# A minibinder on the helix and loops of a YCII-related domain

The surface covered by this binder runs along a helix of a bacterial YCII-related domain-containing protein and spreads onto neighbouring loops and strands. Charged and polar side chains mark one end of the patch, while aromatic rings, a methionine and a glycine-rich loop make up much of the rest.

Target sequence: MKKFMAVYIGTEDAQRRSGWEDLSEETRNERIRAGFDAWMAWGEKHKSAVLQTGGPLGKTKRTGPDGVSDIKNAMAGYVIVQAESHEAAAKLFEGHPHFSIFPGDSVEVMEILPIPTTP

Starting sequence of the 68-residue minibinder: SAKDFFVFVIAYLFKPINDRGDASSDSKVEVLADIVKEHPKYRDEVVRVLRKEYPGIPLFEKFLEFLQ

Modelled complex:
């Protein structure tokens, strides 16, 4: 089993393409409930693959050569999973409610490469 | 744990309302509060986490009102 970082990606463009802001209040509320239920079902279906539940990601500060500044990026949350391959890890997120029900953009999955330890 | 995952999903859904500065989503906050009321064993942990992340934010205060 290999370890992967999966990042829930959210963009203003994905929000606009979804039409979320144009939904009636009733429709939006139904989507919130349905999306919550689907996300909980996803977690149950894949509970053995999830190593760390992760968390939502807050605002971004950048520490660089000129000091600390506030920036914006697309990373809205993350989860740590295990799978036999990168392809298998990515397939865990097919149809995920983050982008199939909620106005998320996608999920980006990267292997957490092993770091050699020196005895 | 089921508690950690429940709290994660609630917190994740709450975050976009607050980050956009969009105060139009009282009904989204009410739906989230209704979900939490259906699972009272997770309520205190949800409140603890959200209070830590959103102290004094009007939408969080509205969430607390809906929980009552």

The binder's first helix lies against the target's Phe36, Trp39 and Met40 and the loop from Thr53 to Leu57. Its second helix follows the target from Glu25 and Asn29 to Ile32, Arg33 and Phe36. All structures and outcomes here are computed predictions, and real binding may differ. Each mutant is made from, and compared with, the current lead, which at first is the starting design. Edits always refer to the binder.

## The two helices and their contact faces

The first mutant combines Phe8Thr, Val9Phe and Ile35Tyr. In the current lead, Phe8 covers the target's Trp39 and the loop from Thr53 to Pro56, Val9 meets target Phe36, Trp39 and Met40, and Ile35 rests on target Arg33 and Phe36. The mutant is expected to be a far weaker binder. It cannot be placed reliably on the target, so its new contacts are unknown. Loss of the broad ring at position 8 is a plausible cause, but the edits cannot be separated.

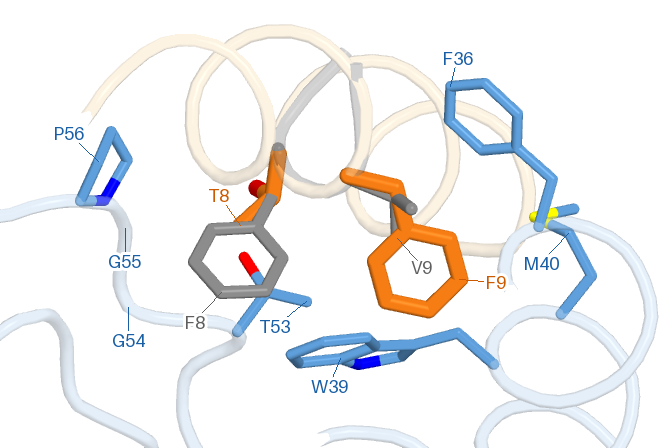
Phe8Thr and Val9Phe beside target Phe36, Trp39, Met40 and Thr53 to Pro56, with old side chains gray, new ones orange and target residues blue. Each close-up shows one of several predicted models, with close polar atoms joined by dashes; the text follows the consensus of the predictions, so the two can differ.

Phe8Val, Ser27Arg and Ile35Leu come next. Besides revisiting positions 8 and 35, they replace a second-helix serine that hydrogen-bonds to the target's Glu25 and Asn29. This combination underperforms by a wide margin in silico. Binder Val8 only grazes the target loop and no longer reaches Trp39, Arg27 leans on target Glu25 without the hydrogen bonds, and Leu35 keeps the isoleucine's partners. The damage probably lies at position 8, where valine cannot span the same surface, at position 27, or at both.

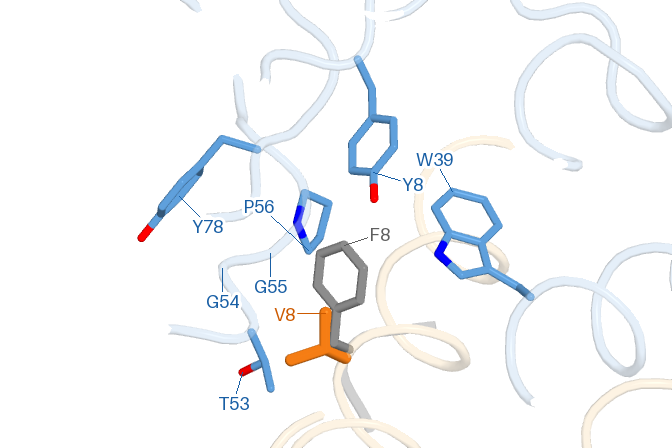
Phe8Val with target Tyr8, Trp39, Tyr78 and the loop from Thr53 to Pro56.

Leu32Trp enlarges a second-helix residue that has only glancing contact with the target's Ile32. The edit is predicted to weaken binding greatly. Tryptophan engages that isoleucine no better, and although binder Lys28 gains contact with target Arg28, binder Ser27 loses its hydrogen bond to target Asn29. The bulky indole may shift how the helix sits, though these modest changes hardly explain so large an effect.

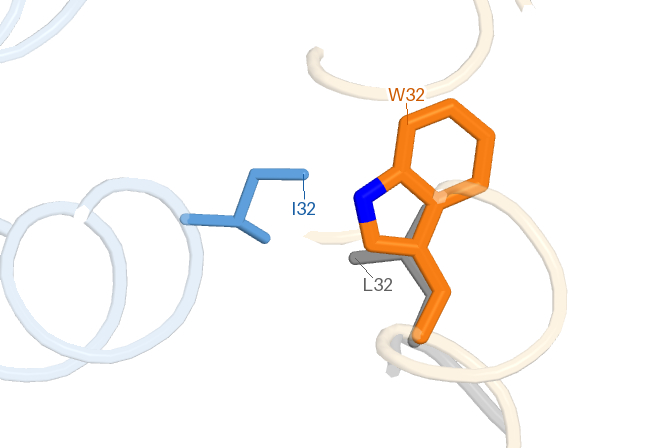
Leu32Trp next to the target's Ile32.

On the first helix, Phe6Asp replaces a ring that lies against the target's Phe36 and Met40. The result is a poorer predicted binder. Aspartate retains only the methionine contact, and farther away the binder's Ser27 again loses its bond to target Asn29. A short carboxylate is probably a poor cover for this nonpolar patch, since it gives up aromatic packing and is costly to draw out of water.

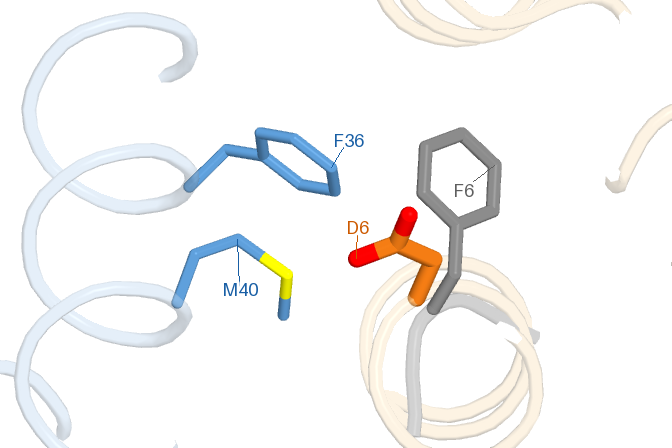
Phe6Asp with the target's Phe36 and Met40.

## The glycine-rich loop and the polar rim

Asp4Val, Arg20Tyr and Ser27Asn alter three sites around the rim. The binder's Asp4 just brushes target Thr53, its loop residue Arg20 just brushes target Gln15, and Ser27 bonds to target Glu25 and Asn29. Together the edits are expected to hurt. Val4 now settles on target Thr53 and Tyr20 on target Lys72, while Asn27 touches target Glu25 without either hydrogen bond. The added packing may fail to repay the lost polar bonds, although no single edit can be blamed.

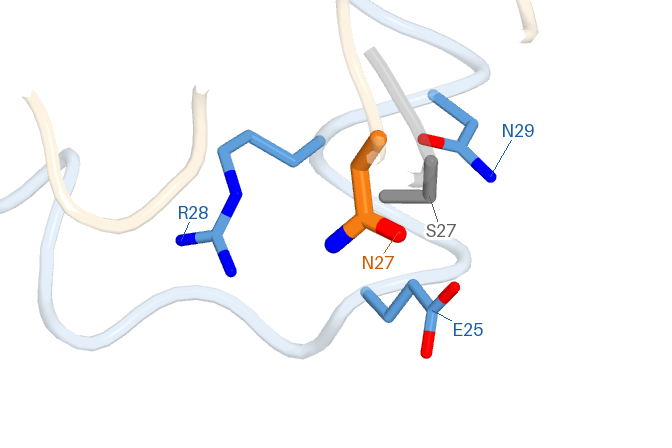
Ser27Asn near target Glu25, Arg28 and Asn29.

Phe5Asp, Phe8Asp and Glu38Arg change the charge of both helices. Binder Phe5 contacts the target's Trp39, Met40, Trp42, Gly43 and Thr53, Phe8 lies over the glycine-rich loop, and Glu38 forms a salt bridge with target Arg33. In silico, the mutant underperforms the current lead. Asp5 scarcely reaches the target, Asp8 trades broad packing for a hydrogen bond to target Thr53, and Arg38 brings a positive charge close to target Arg33, which now pairs with binder Asp34. Lost nonpolar cover and charge repulsion could both contribute.

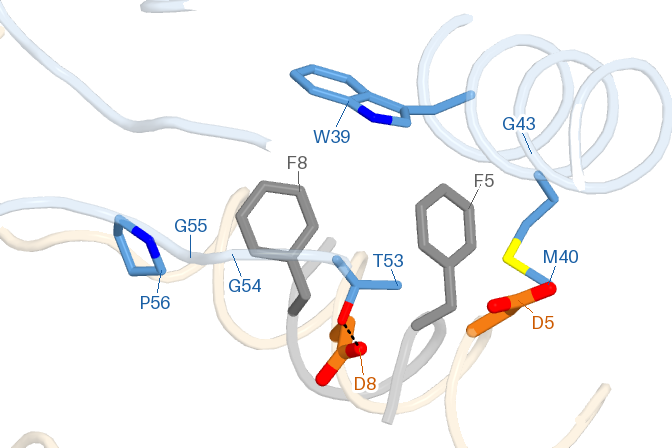
Phe8Asp and Phe5Asp with target Trp39, Met40, Gly43 and Thr53 to Pro56.

Ala11Phe puts a ring where a first-helix methyl group sits against the target's Pro56. This mutant is expected to be a weaker binder. Despite its size, the phenylalanine makes only faint contact with the proline, and the binder's Tyr12 loses touch with target Gly77. The likely reading is that alanine already fits the gap and a large side chain disturbs the close approach of helix to loop.

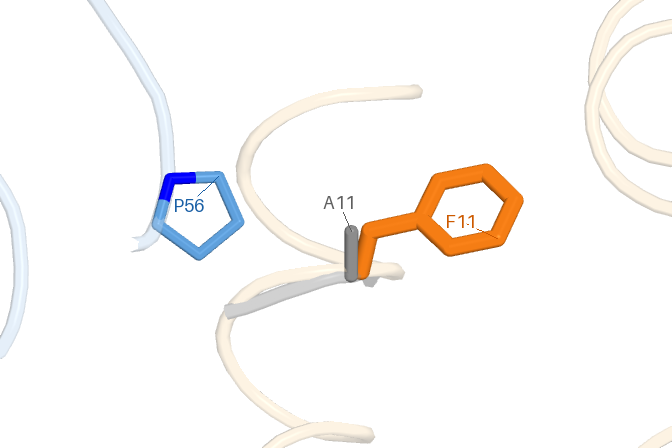
Ala11Phe beside the target's Pro56.

One helical turn along, Lys15Glu reverses the charge of a residue that hydrogen-bonds to the backbone of target Leu57. Predicted binding is essentially unchanged. Glutamate cannot donate that bond and finds no lasting partner on the target. The lysine's bond therefore seems to be worth little, as is common where water can supply an equivalent.

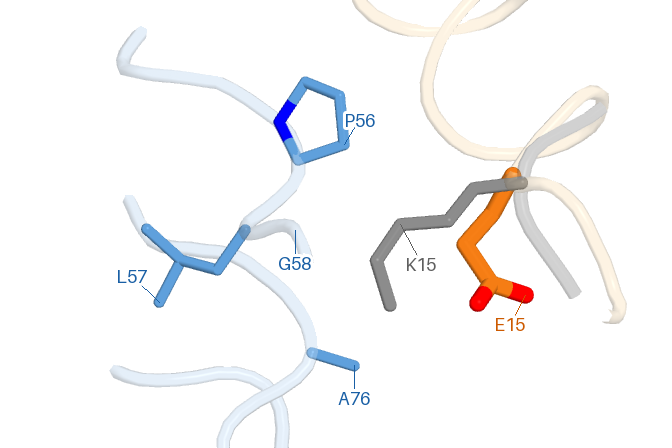
Lys15Glu with target Pro56, Leu57, Gly58 and Ala76.

## Around target Phe36, and the binder's connecting loop

Ile35Leu, now alone, moves the branch point of the side chain that rests on the target's Arg33 and Phe36. The mutant performs about as well as the current lead in silico and is not retained. Leucine keeps the contact with the aromatic ring but here loses the one with the arginine. A similarly sized hydrocarbon against target Phe36 appears to be enough.

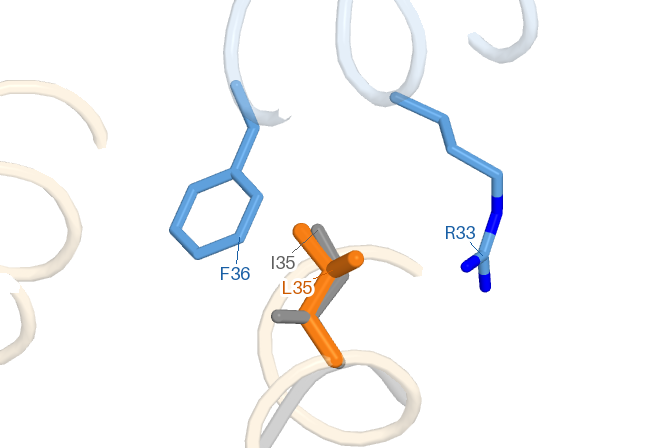
Ile35Leu beside target Arg33 and Phe36.

Gly21Pro falls in the loop between the binder's first two helices, where the glycine has no persistent contact with the target. The edit is predicted to strengthen binding, and this mutant becomes the current lead. Proline has no steady partner either, so contacts do not explain the gain. Its ring restricts the backbone, which may help hold the two helices in their binding arrangement.

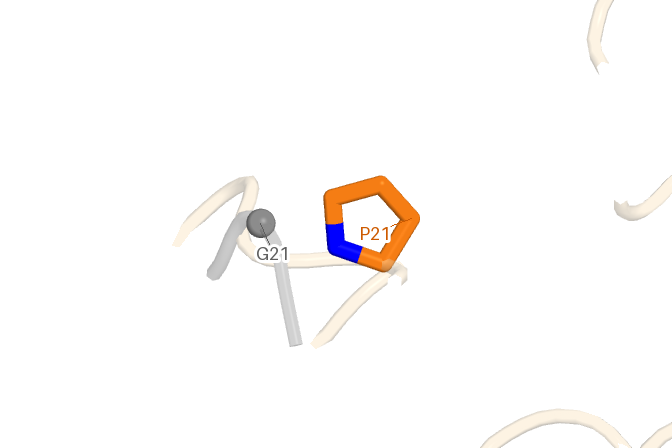
Gly21Pro in the binder, with no target residue near enough to be drawn.

With Pro21 in place, Ile35Gln introduces an amide where isoleucine meets the target's Arg33 and Phe36. The change is expected to hurt. Glutamine still touches the ring but leaves the arginine, which also loses its salt bridge to binder Glu38. Since leucine is tolerated here, the polarity of glutamine is a likelier problem than the loss of isoleucine's exact shape.

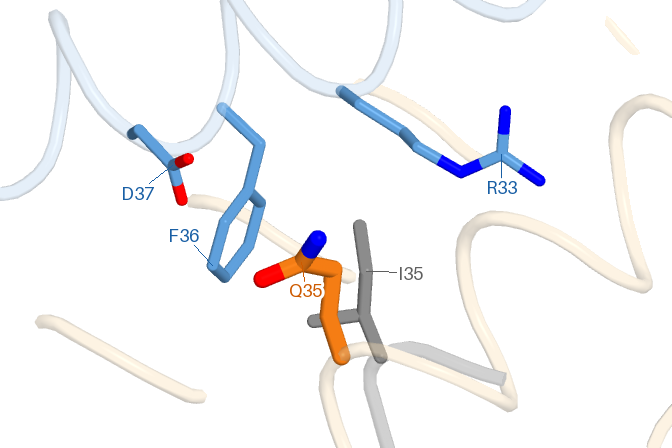
Ile35Gln with target Arg33, Phe36 and Asp37.

Phe5Tyr, Ile10Thr and Ile17His each add polarity to the first helix. Binder Phe5 occupies the patch around target Trp39 and Met40, Ile10 touches target Phe36, and Ile17 lies against target Gln15 and Trp20. The mutant is a poorer predicted binder than the current lead. Tyr5 hydrogen-bonds to target Trp39 and His17 to target Gln15, but their contacts with target Trp42 and Trp20 disappear, and Thr10 hardly reaches target Phe36. The new bonds probably do not make up for the nonpolar packing surrendered across the three sites.

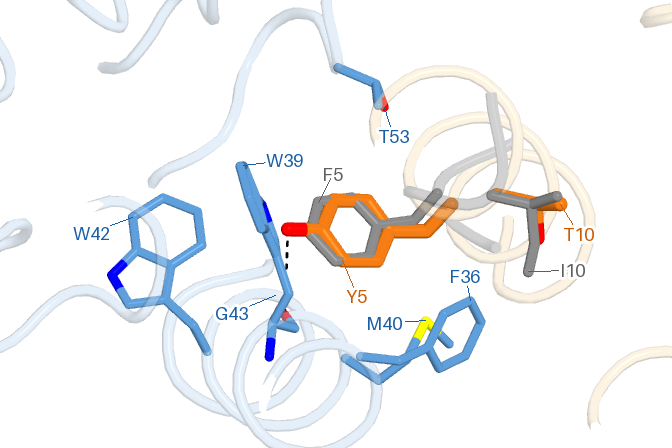
Phe5Tyr and Ile10Thr with target Phe36, Trp39, Met40, Trp42, Gly43 and Thr53.

## Along the target helix

Lys28Gln removes a positive charge from a second-helix residue that leans on the target's Ile32. The mutant outperforms the current lead in silico and takes its place, carrying both Pro21 and Gln28 forward. Glutamine keeps the same partner, binder Ser24 and Val31 gain contacts with target Glu25 and Arg33 respectively, and binder Lys15 loses its backbone hydrogen bond. The target's Arg28 is nearby, so relief of repulsion between like charges is a reasonable explanation.

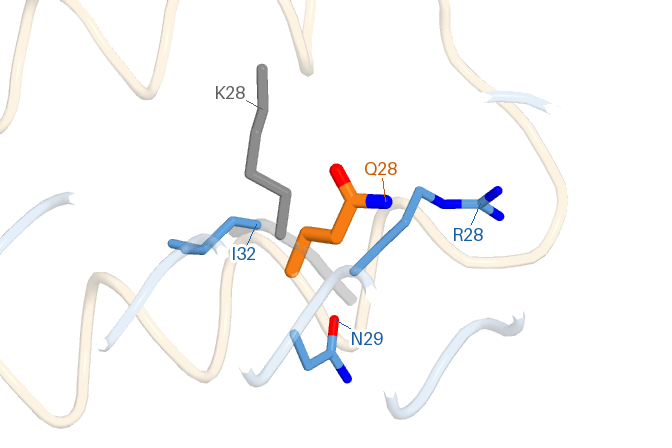
Lys28Gln near target Arg28, Asn29 and Ile32.

Phe5Thr substitutes a small side chain for the ring that touches target Trp39, Met40, Trp42, Gly43 and Thr53. It is expected neither to help nor to hurt appreciably, and the current lead stays. Threonine keeps only the methionine contact, while binder Asp4 closes in on target Thr53. For all the surface it touches, the ring apparently adds little on balance.

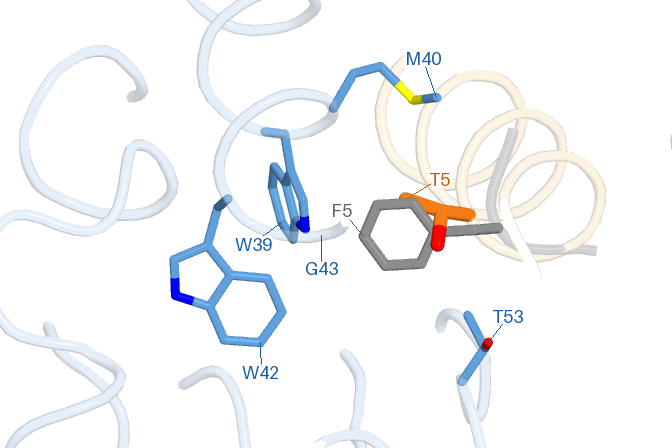
Phe5Thr with target Trp39, Met40, Trp42, Gly43 and Thr53.

Ser27Lys places a positive charge where the serine hydroxyl bonds to the target's Glu25 and Asn29. This edit is predicted to weaken binding. Lysine lies against the glutamate but forms neither a salt bridge nor the original hydrogen bonds. Arginine and asparagine lose the same bonds in the earlier combinations, which suggests that the site depends on a short, well-placed hydroxyl more than on complementary charge.

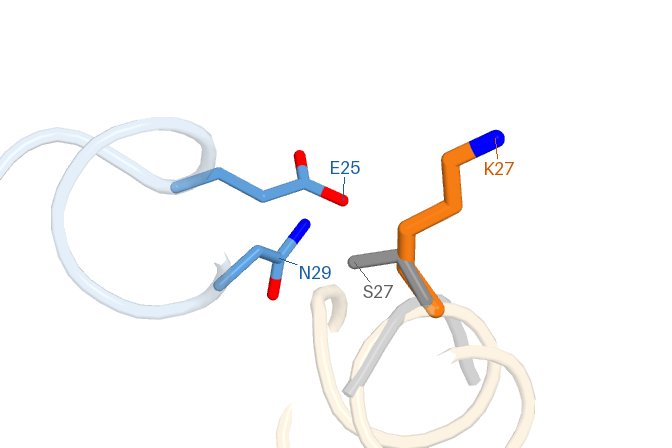
Ser27Lys beside target Glu25 and Asn29.

Ile35Gln returns, now alongside Gln28, again replacing the isoleucine that rests on target Arg33 and Phe36. It gives a much poorer predicted binder. As before, glutamine holds only the aromatic contact, and the salt bridge from binder Glu38 to target Arg33 breaks. The repeat supports a preference for hydrocarbon here, though the contacts do not show why the penalty is larger.

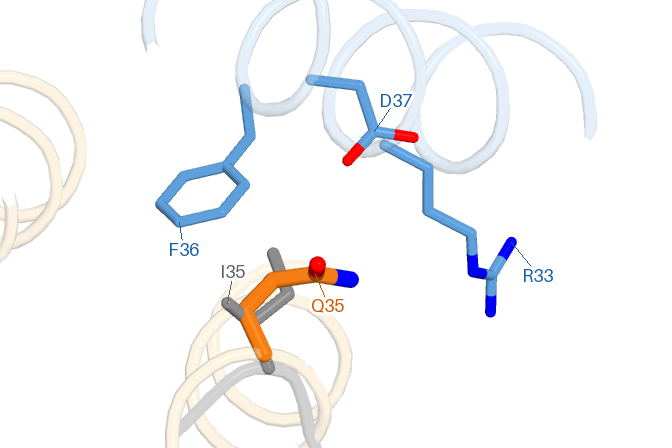
Ile35Gln and the target's Arg33, Phe36 and Asp37.

Glu38Gln neutralizes the binder's side of that salt bridge with target Arg33. The mutant is roughly level with the current lead in silico and is not carried forward. Glutamine only skims the arginine, which pairs with binder Asp34 instead. The neighbouring acid may compensate, or the bridge may simply contribute little.

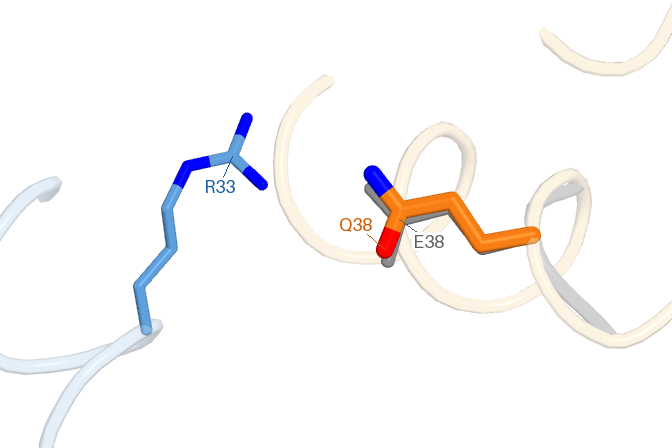
Glu38Gln next to the target's Arg33.

Phe5Thr, Val9Phe and Leu13Val redistribute bulk along one face of the first helix. Binder Phe5 lies on the patch around target Trp39 and Met40, Val9 touches those residues and target Phe36, and Leu13 meets target Phe36 and Phe102. The combination is expected to be a stronger binder and becomes the current lead. Phe9 reaches target Gly35, Phe36, Trp39 and Phe102, flanked by Thr5 on target Met40 and Val13 on target Ile32 and Phe102. Binder Tyr12 gains target Phe102 while leaving Tyr8 and Pro56.

The smaller flanking residues plausibly make room for a ring among the target's aromatics. No one edit can take the credit: Phe5Thr is neutral alone, Leu13Val is never isolated, and Val9Phe also appears in the first mutant, which keeps both large neighbours and lacks Phe8.

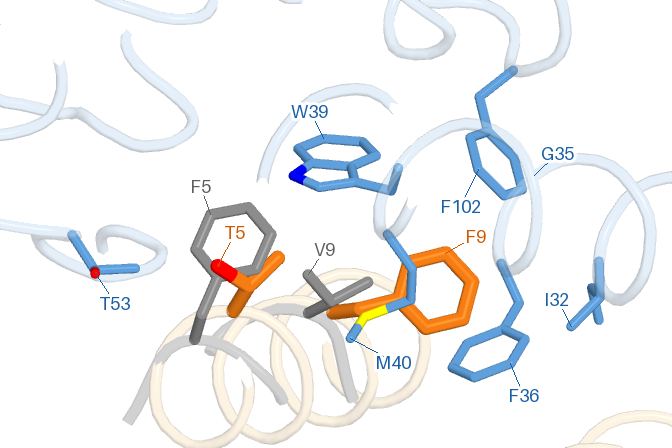
Val9Phe and Phe5Thr with target Ile32, Gly35, Phe36, Trp39, Met40, Thr53 and Phe102.

## The interface as a whole

This last mutant is the best of the series and a far better predicted binder than the starting design. It carries Phe5Thr, Val9Phe, Leu13Val, Gly21Pro and Lys28Gln, and its interface is modelled with confidence.

Final sequence: SAKDTFVFFIAYVFKPINDRPDASSDSQVEVLADIVKEHPKYRDEVVRVLRKEYPGIPLFEKFLEFLQ

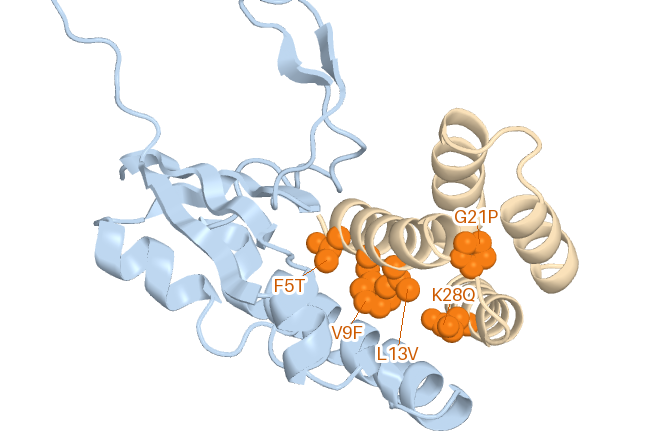
The final complex, with the target pale blue, the binder pale orange and side chains that differ from the start shown as orange spheres.

The predictions favor an aromatic first helix against this target. Binder Phe6 covers target Phe36 and Met40, Phe8 spans target Trp39 and the glycine-rich loop, and Phe9 sits among the target's aromatic rings when accompanied by small residues at positions 5 and 13. Every mutant lacking Phe8 underperforms in silico, though each carries other edits. Binder Tyr12 hydrogen-bonds to target His98 but is never varied, and alanine suits position 11, opposite target Pro56.

On the second helix, the predictions favor serine at position 27 for the target's Glu25 and Asn29, neutral glutamine over lysine at 28 near target Arg28, and isoleucine or leucine at 35 against target Phe36. Proline is preferred to glycine at 21 in the connecting loop, while the charges at 15 and 38 appear individually dispensable. The changes to avoid in the binder are bulky rings at 11 and 32, longer side chains at 27, an acid at 6, a polar amide at 35 and, probably, any small replacement for the ring at 8.